# A nanobody against ribosomal protein uL24, swap by swap

Our target was bacterial uL24, a protein of the large ribosomal subunit. The site lay mostly on its beta strands, with a few loop residues alongside.

Here is the target: MRIKKGDSVLIIAGDDRGKTGKVLKVFSNKNRAIVEGVNFIKRHTRQTRRAQKGGIIEKEAPVNLSNLLVFCPKCSSPTKVSFKVLEGETGEKPSKVRICRKCGEII

And here is the starting nanobody: EVQLVESGGGLVQPGRSLTLSCAASGFTLDAYYTGWYRQAPGKQRELVAAIVVEMTKYADSVKGRFTISRDNAKNSIYLQMNSLRPEDTALYYCARAQWEGGRYVVDVWGQGTQVTVSS

All the structures and binding effects that follow were computed, and none was measured at the bench. Residues are numbered sequentially along each chain, with no antibody numbering scheme. Every swap was made in the nanobody, on the best design so far, which we'll call the parent.

## 1. Y104W

We began in CDR3 with Y104W. The starting nanobody had no reliable pose, so the tyrosine's contacts were unknown. The swap, placed in the parent, seemed favorable to predicted binding.

W104 rested against target L10, F71 and P78, and its larger ring probably covered that hydrophobic patch more fully. This design became the parent.

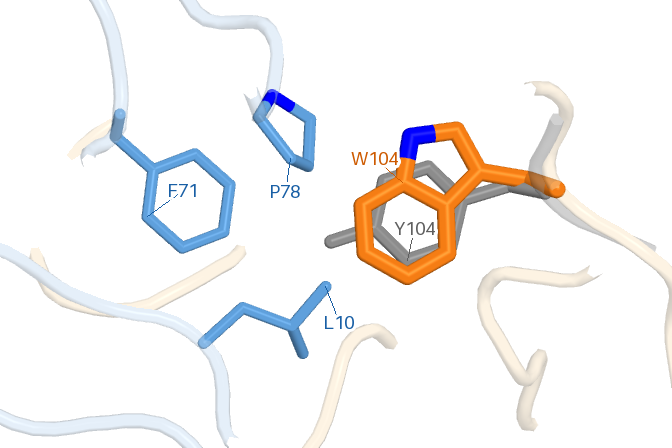
Y104W is shown beside target L10, F71 and P78, with the old side chain gray, the new one orange and target residues blue. The close-ups each come from a single predicted structure, whose polar contacts are dashed; a bond that most other predictions lack is treated as absent in the text.

## 2. E100H

Next came E100H, replacing a CDR3 glutamate that formed a salt bridge with target R17. This variant's predicted binding was far weaker than the parent's.

No dependable pose remained. Histidine has no negative charge to offer an arginine, which likely explained part of the loss.

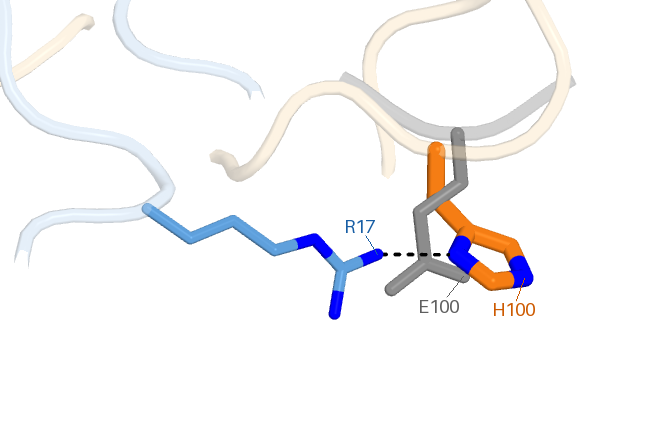
E100H is shown with target R17.

## 3. A31L and V53H

In CDR1, A31 touched target K19 and hydrogen-bonded through its backbone to T20. In CDR2, V53 lay against target S8, T20 and F71. With A31L and V53H, the nanobody was expected to bind more strongly.

L31 kept alanine's contacts. H53 hydrogen-bonded to target S8 and touched G21 and K22, while binder E54 lost its salt bridge to that lysine. The new hydrogen bond may have helped, but neither swap was tested alone. Both were carried forward.

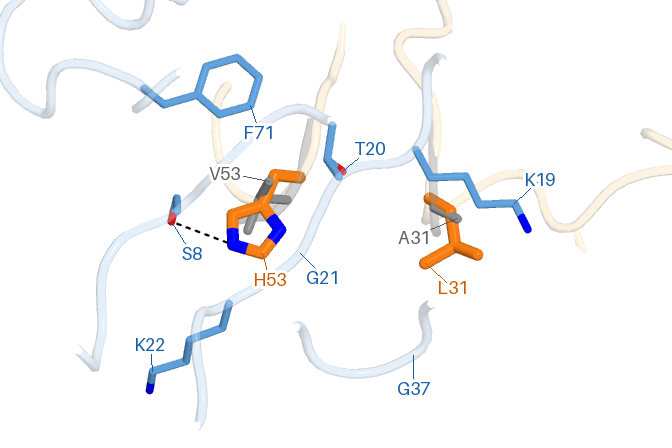
A31L and V53H are shown with target S8, K19, T20, G21 and K22.

## 4. H53V and Q98R

H53V removed the histidine bonded to target S8, and Q98R replaced a CDR3 glutamine hydrogen-bonded to the backbone of target G18. Together they seemed inconsequential for predicted binding.

V53 met target S8, T20 and G21, while R98 only grazed target R17 and G18. Binder E54 regained its salt bridge and L31 reached target G37, but W104 left target L10. Gains and losses may have cancelled, and the parent stayed.

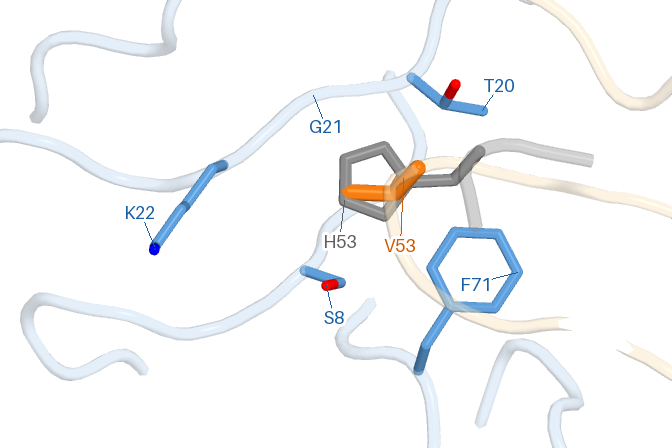
H53V is shown with target S8, T20, G21, K22 and F71.

## 5. Y32T and M55Y

This design paired Y32T in CDR1 with M55Y in CDR2. Y32 had leaned on target G18 and K19, and M55 on target F71 and S76. Modelled binding was far weaker than the parent's.

The nanobody could no longer be placed with confidence. Threonine may have been too small, or tyrosine too rigid to replace methionine; we can't separate the two.

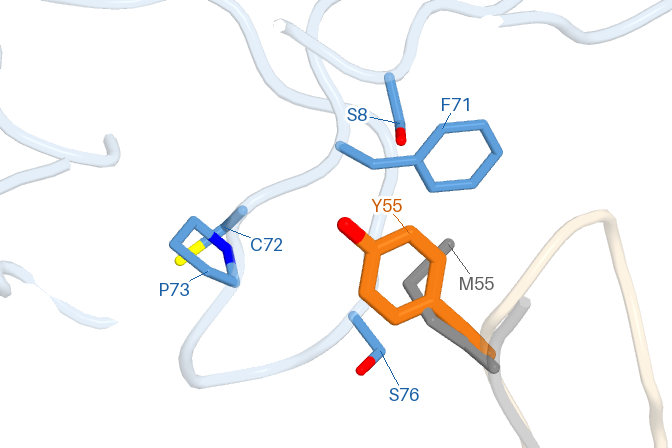
M55Y is shown with target S8, F71, C72, P73 and S76.

## 6. L31F and Y32F

Binder L31 and Y32 both touched target K19, with Y32 also covering target G18. Given L31F and Y32F, the nanobody was predicted to bind less strongly.

Those contacts and the backbone bonds to target T20 survived, and F31 even reached target G37. The contacts don't explain this decline.

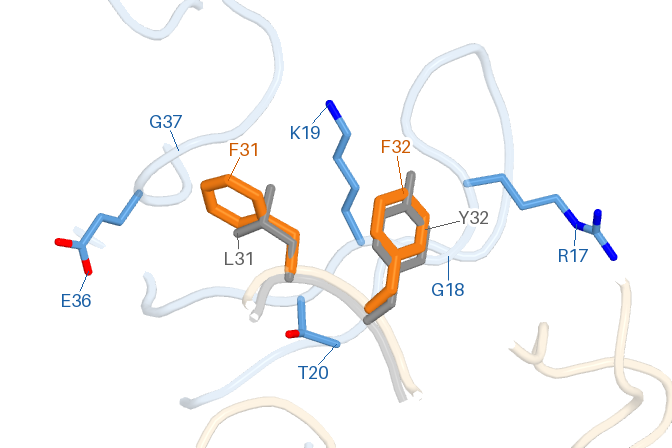
L31F and Y32F are shown with target G18, K19, T20 and G37.

## 7. V52Y and H53P

Back in CDR2, V52 sat against target F71, and H53 hydrogen-bonded to target S8. V52Y with H53P appeared strongly unfavorable to computed binding.

Y52 kept the F71 contact and added a hydrogen bond to the backbone of target S76, but P53 touched only target T20. Proline cannot make histidine's hydrogen bond and may have distorted the loop, though the bulky tyrosine could also have been responsible.

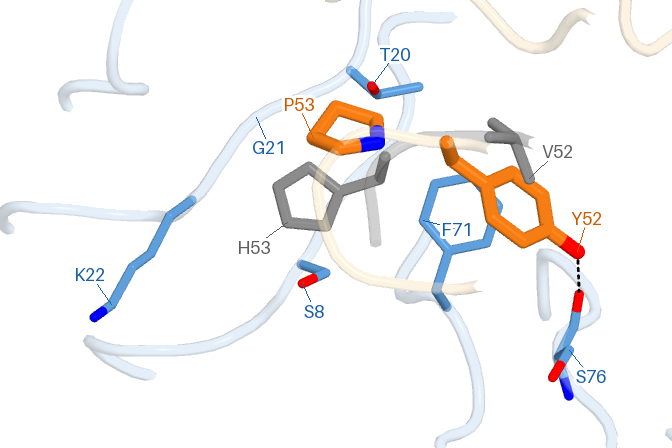
V52Y and H53P are shown with target S8, T20, F71 and S76.

## 8. Y32R and H53F

Here Y32R replaced the ring lying on target G18 and K19, and H53F replaced the hydrogen-bond partner of target S8. Predicted binding was weaker than the parent's.

R32 kept the packing and bonded to the backbone of target R17. F53 touched target S8, T20, G21 and F71, and binder W99 reached target L69. Perhaps these additions could not repay the lost bond to S8 or the lost tyrosine ring.

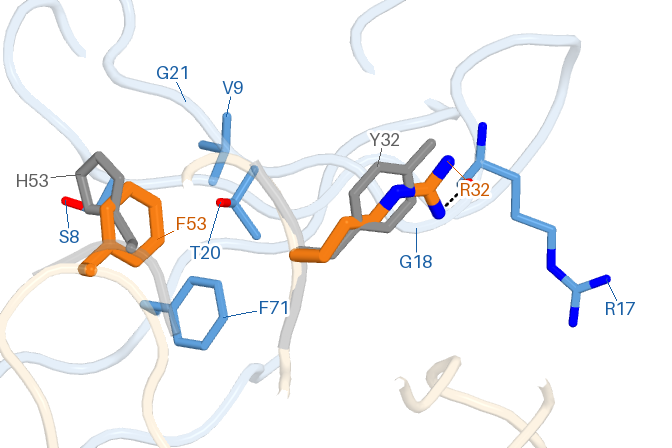
Y32R and H53F are shown with target S8, R17, G18, T20, G21 and F71.

## 9. W104S

W104 covered target L10, F71 and P78. With W104S, the nanobody was expected to bind much less strongly.

No trustworthy pose emerged. Since neither serine nor the original tyrosine gave one, this patch probably needed tryptophan's broad nonpolar face.

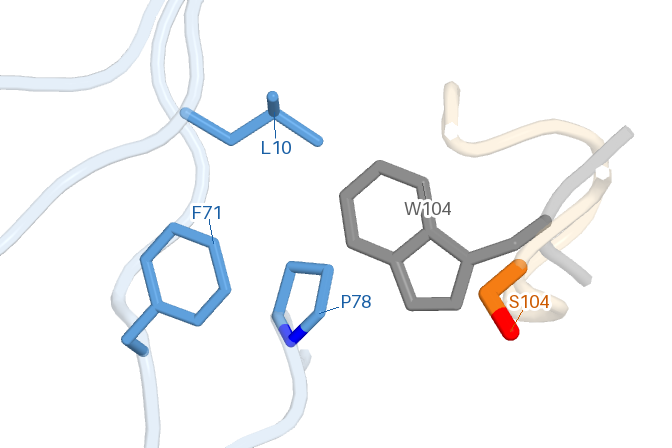
W104S is shown with target L10, F71 and P78.

## 10. W99Y

The other CDR3 tryptophan, W99, also pressed on target L10 and P78. Placed in the parent, W99Y seemed unfavorable to predicted binding.

Y99 retained both contacts, reached target L69 and hydrogen-bonded to target K102. A bond to a flexible lysine competes with water, so it may have been worth less than the larger ring.

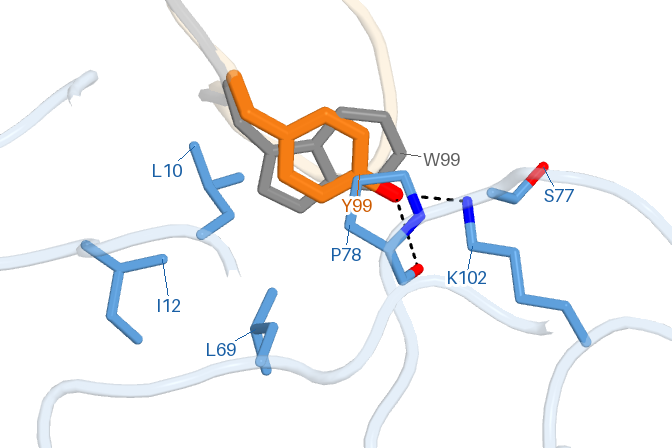
W99Y is shown with target L10, L69, P78 and K102.

## 11. D30G

Then came D30G, removing a CDR1 aspartate that only brushed target T20. This variant's computed binding was stronger than the parent's.

G30 made equally little contact, but binder Q98 now lay against target R17. Glycine's backbone freedom may have let the interface settle differently, although the local contacts offer no explanation. The swap was carried forward.

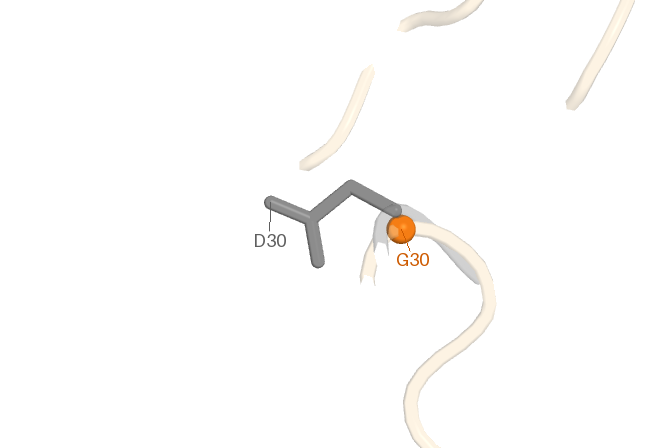
D30G is shown with no target residue near enough to be drawn.

## 12. L31I

L31 rested on target K19, with its backbone bonded to target T20. After L31I, the nanobody was predicted to bind less strongly.

I31 made the same contacts, leaving the cause unclear. Isoleucine branches closer to the backbone, which might have been awkward beside those hydrogen bonds.

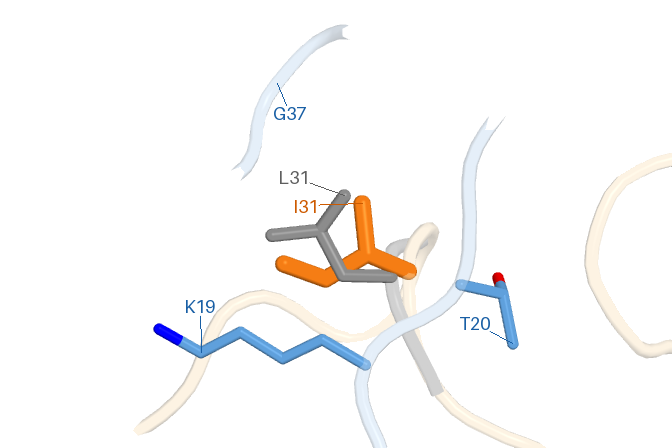
L31I is shown with target K19, T20 and G37.

## 13. L31N and E100S

L31N changed that same leucine on target K19, while E100S removed the salt-bridge partner of target R17. The pair appeared unfavorable to modelled binding.

N31 preserved leucine's contacts, but S100 scarcely reached the arginine. Lost charge pairing was a plausible cause, as with E100H, though this drop was smaller and asparagine may have contributed.

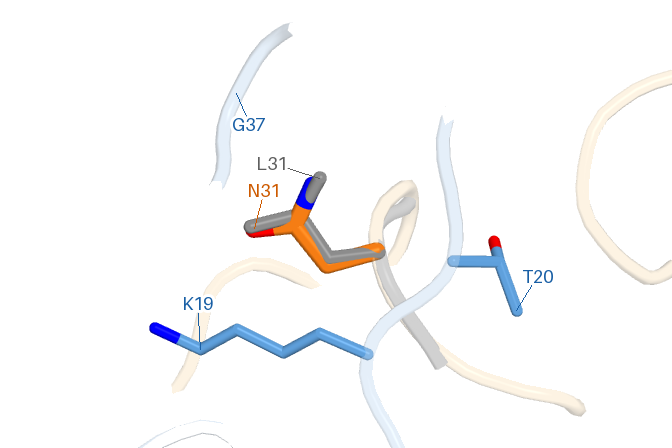
L31N is shown with target K19, T20 and G37.

## 14. E54D

E54D shortened a CDR2 glutamate that had no consistent target contact in the parent. Predicted binding was on par with the parent's.

D54 just skimmed target S8, so the length of this acid probably mattered little. The parent kept E54.

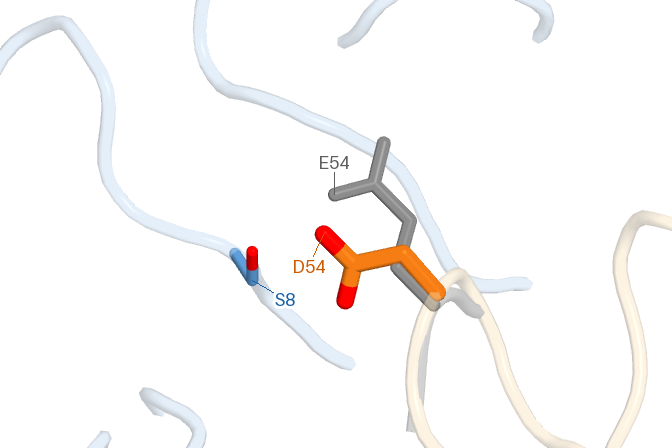
E54D is shown with target S8.

## 15. G30Q and V52M

G30 lightly brushed target T20, and V52 sat on target F71. With G30Q and V52M, the nanobody was expected to bind far less strongly.

Both new residues kept those contacts, but binder Q98 came away from target R17. Losing glycine may have undone its benefit, or methionine may have fitted poorly in valine's place.

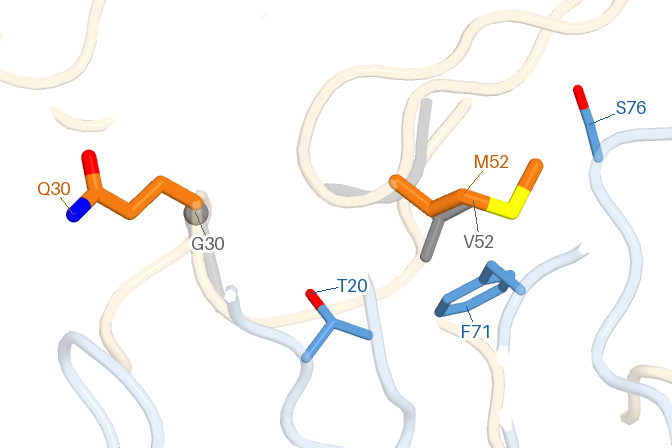
G30Q and V52M are shown with target T20, F71 and S76.

## 16. W99V

W99V put a small, branched side chain where tryptophan had met target L10 and P78. It seemed highly unfavorable to predicted binding.

The pose became uncertain. Tryptophan ranked above tyrosine, and valine fell furthest, suggesting that this position needed a large ring as well as hydrophobicity.

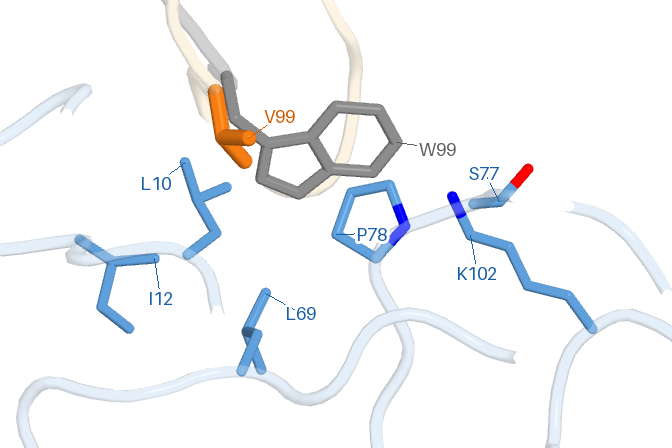
W99V is shown with target L10, I12, L69 and P78.

## 17. L31T and Q98R

This design combined L31T, at the leucine on target K19, with Q98R, at the glutamine now resting on target R17. Its computed binding was far weaker than the parent's.

T31 kept leucine's contacts, while R98 brought its positive charge close to target R17. Repulsion was plausible, but Q98R had been tolerated in design 4, where it hardly met that arginine. The surrounding sequence, including T31, may therefore have mattered.

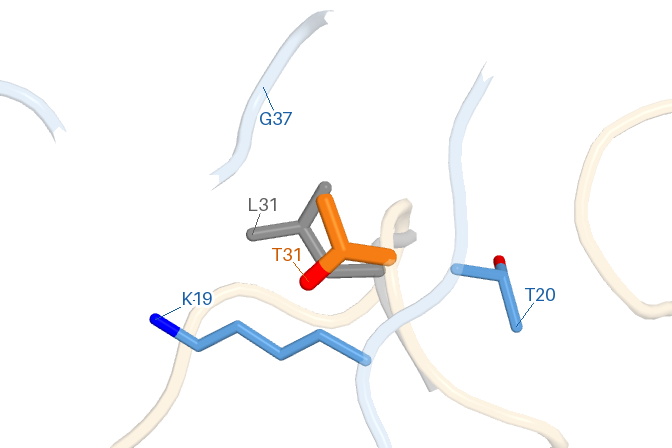
L31T is shown with target K19, T20 and G37.

## 18. L31H and Y32N

L31 and Y32 together covered target G18 and K19. With L31H and Y32N, the nanobody was predicted to bind much less strongly.

H31 still bonded to target T20 and reached G37, but left K19. N32 only grazed target G18 and T20. Binder V52 gained contact with target T20, while Q98 lost target R17. Uncovering the lysine's nonpolar stem likely contributed to the fall.

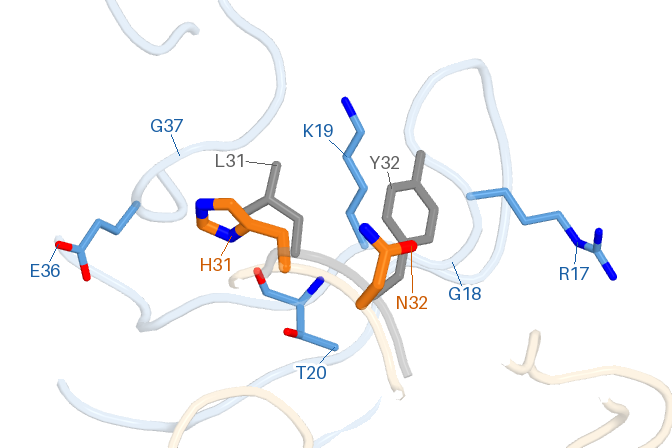
L31H and Y32N are shown with target R17, G18, K19, T20 and G37.

## What the target wanted

The best design overall was design 11, carrying D30G, A31L, V53H and Y104W. Its predicted binding was far better than the start's, with moderate confidence in the modelled interface.

Here is its sequence: EVQLVESGGGLVQPGRSLTLSCAASGFTLGLYYTGWYRQAPGKQRELVAAIVHEMTKYADSVKGRFTISRDNAKNSIYLQMNSLRPEDTALYYCARAQWEGGRWVVDVWGQGTQVTVSS

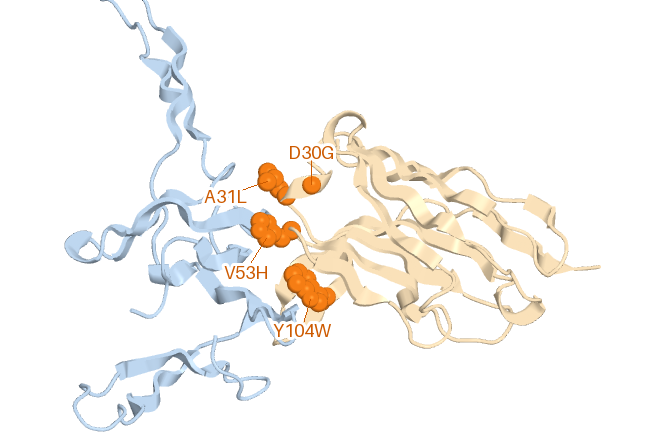
The whole final complex is shown with the target pale blue, the binder pale orange and side chains that differ from the start as orange spheres.

In CDR3, the predictions favored tryptophans at 99 and 104 over the target's L10, F71 and P78 patch. Beside target R17, they favored acidic E100 and neutral Q98.

In CDR1, they favored glycine at 30, then leucine at 31 and tyrosine at 32 against target K19, with the backbone of 31 bonded to target T20. In CDR2, they favored V52 and M55 on target F71, and H53 hydrogen-bonded to target S8. The evidence for binder positions 32, 52, 53, 55 and 98 came only from paired swaps, so those preferences were less certain.

The predictions argued against shrinking either tryptophan, removing the charge at 100, or exchanging L31 even for isoleucine. More tentatively, they argued against bulk at 52, proline at 53, small polar residues at 32, and a positive charge close to target R17.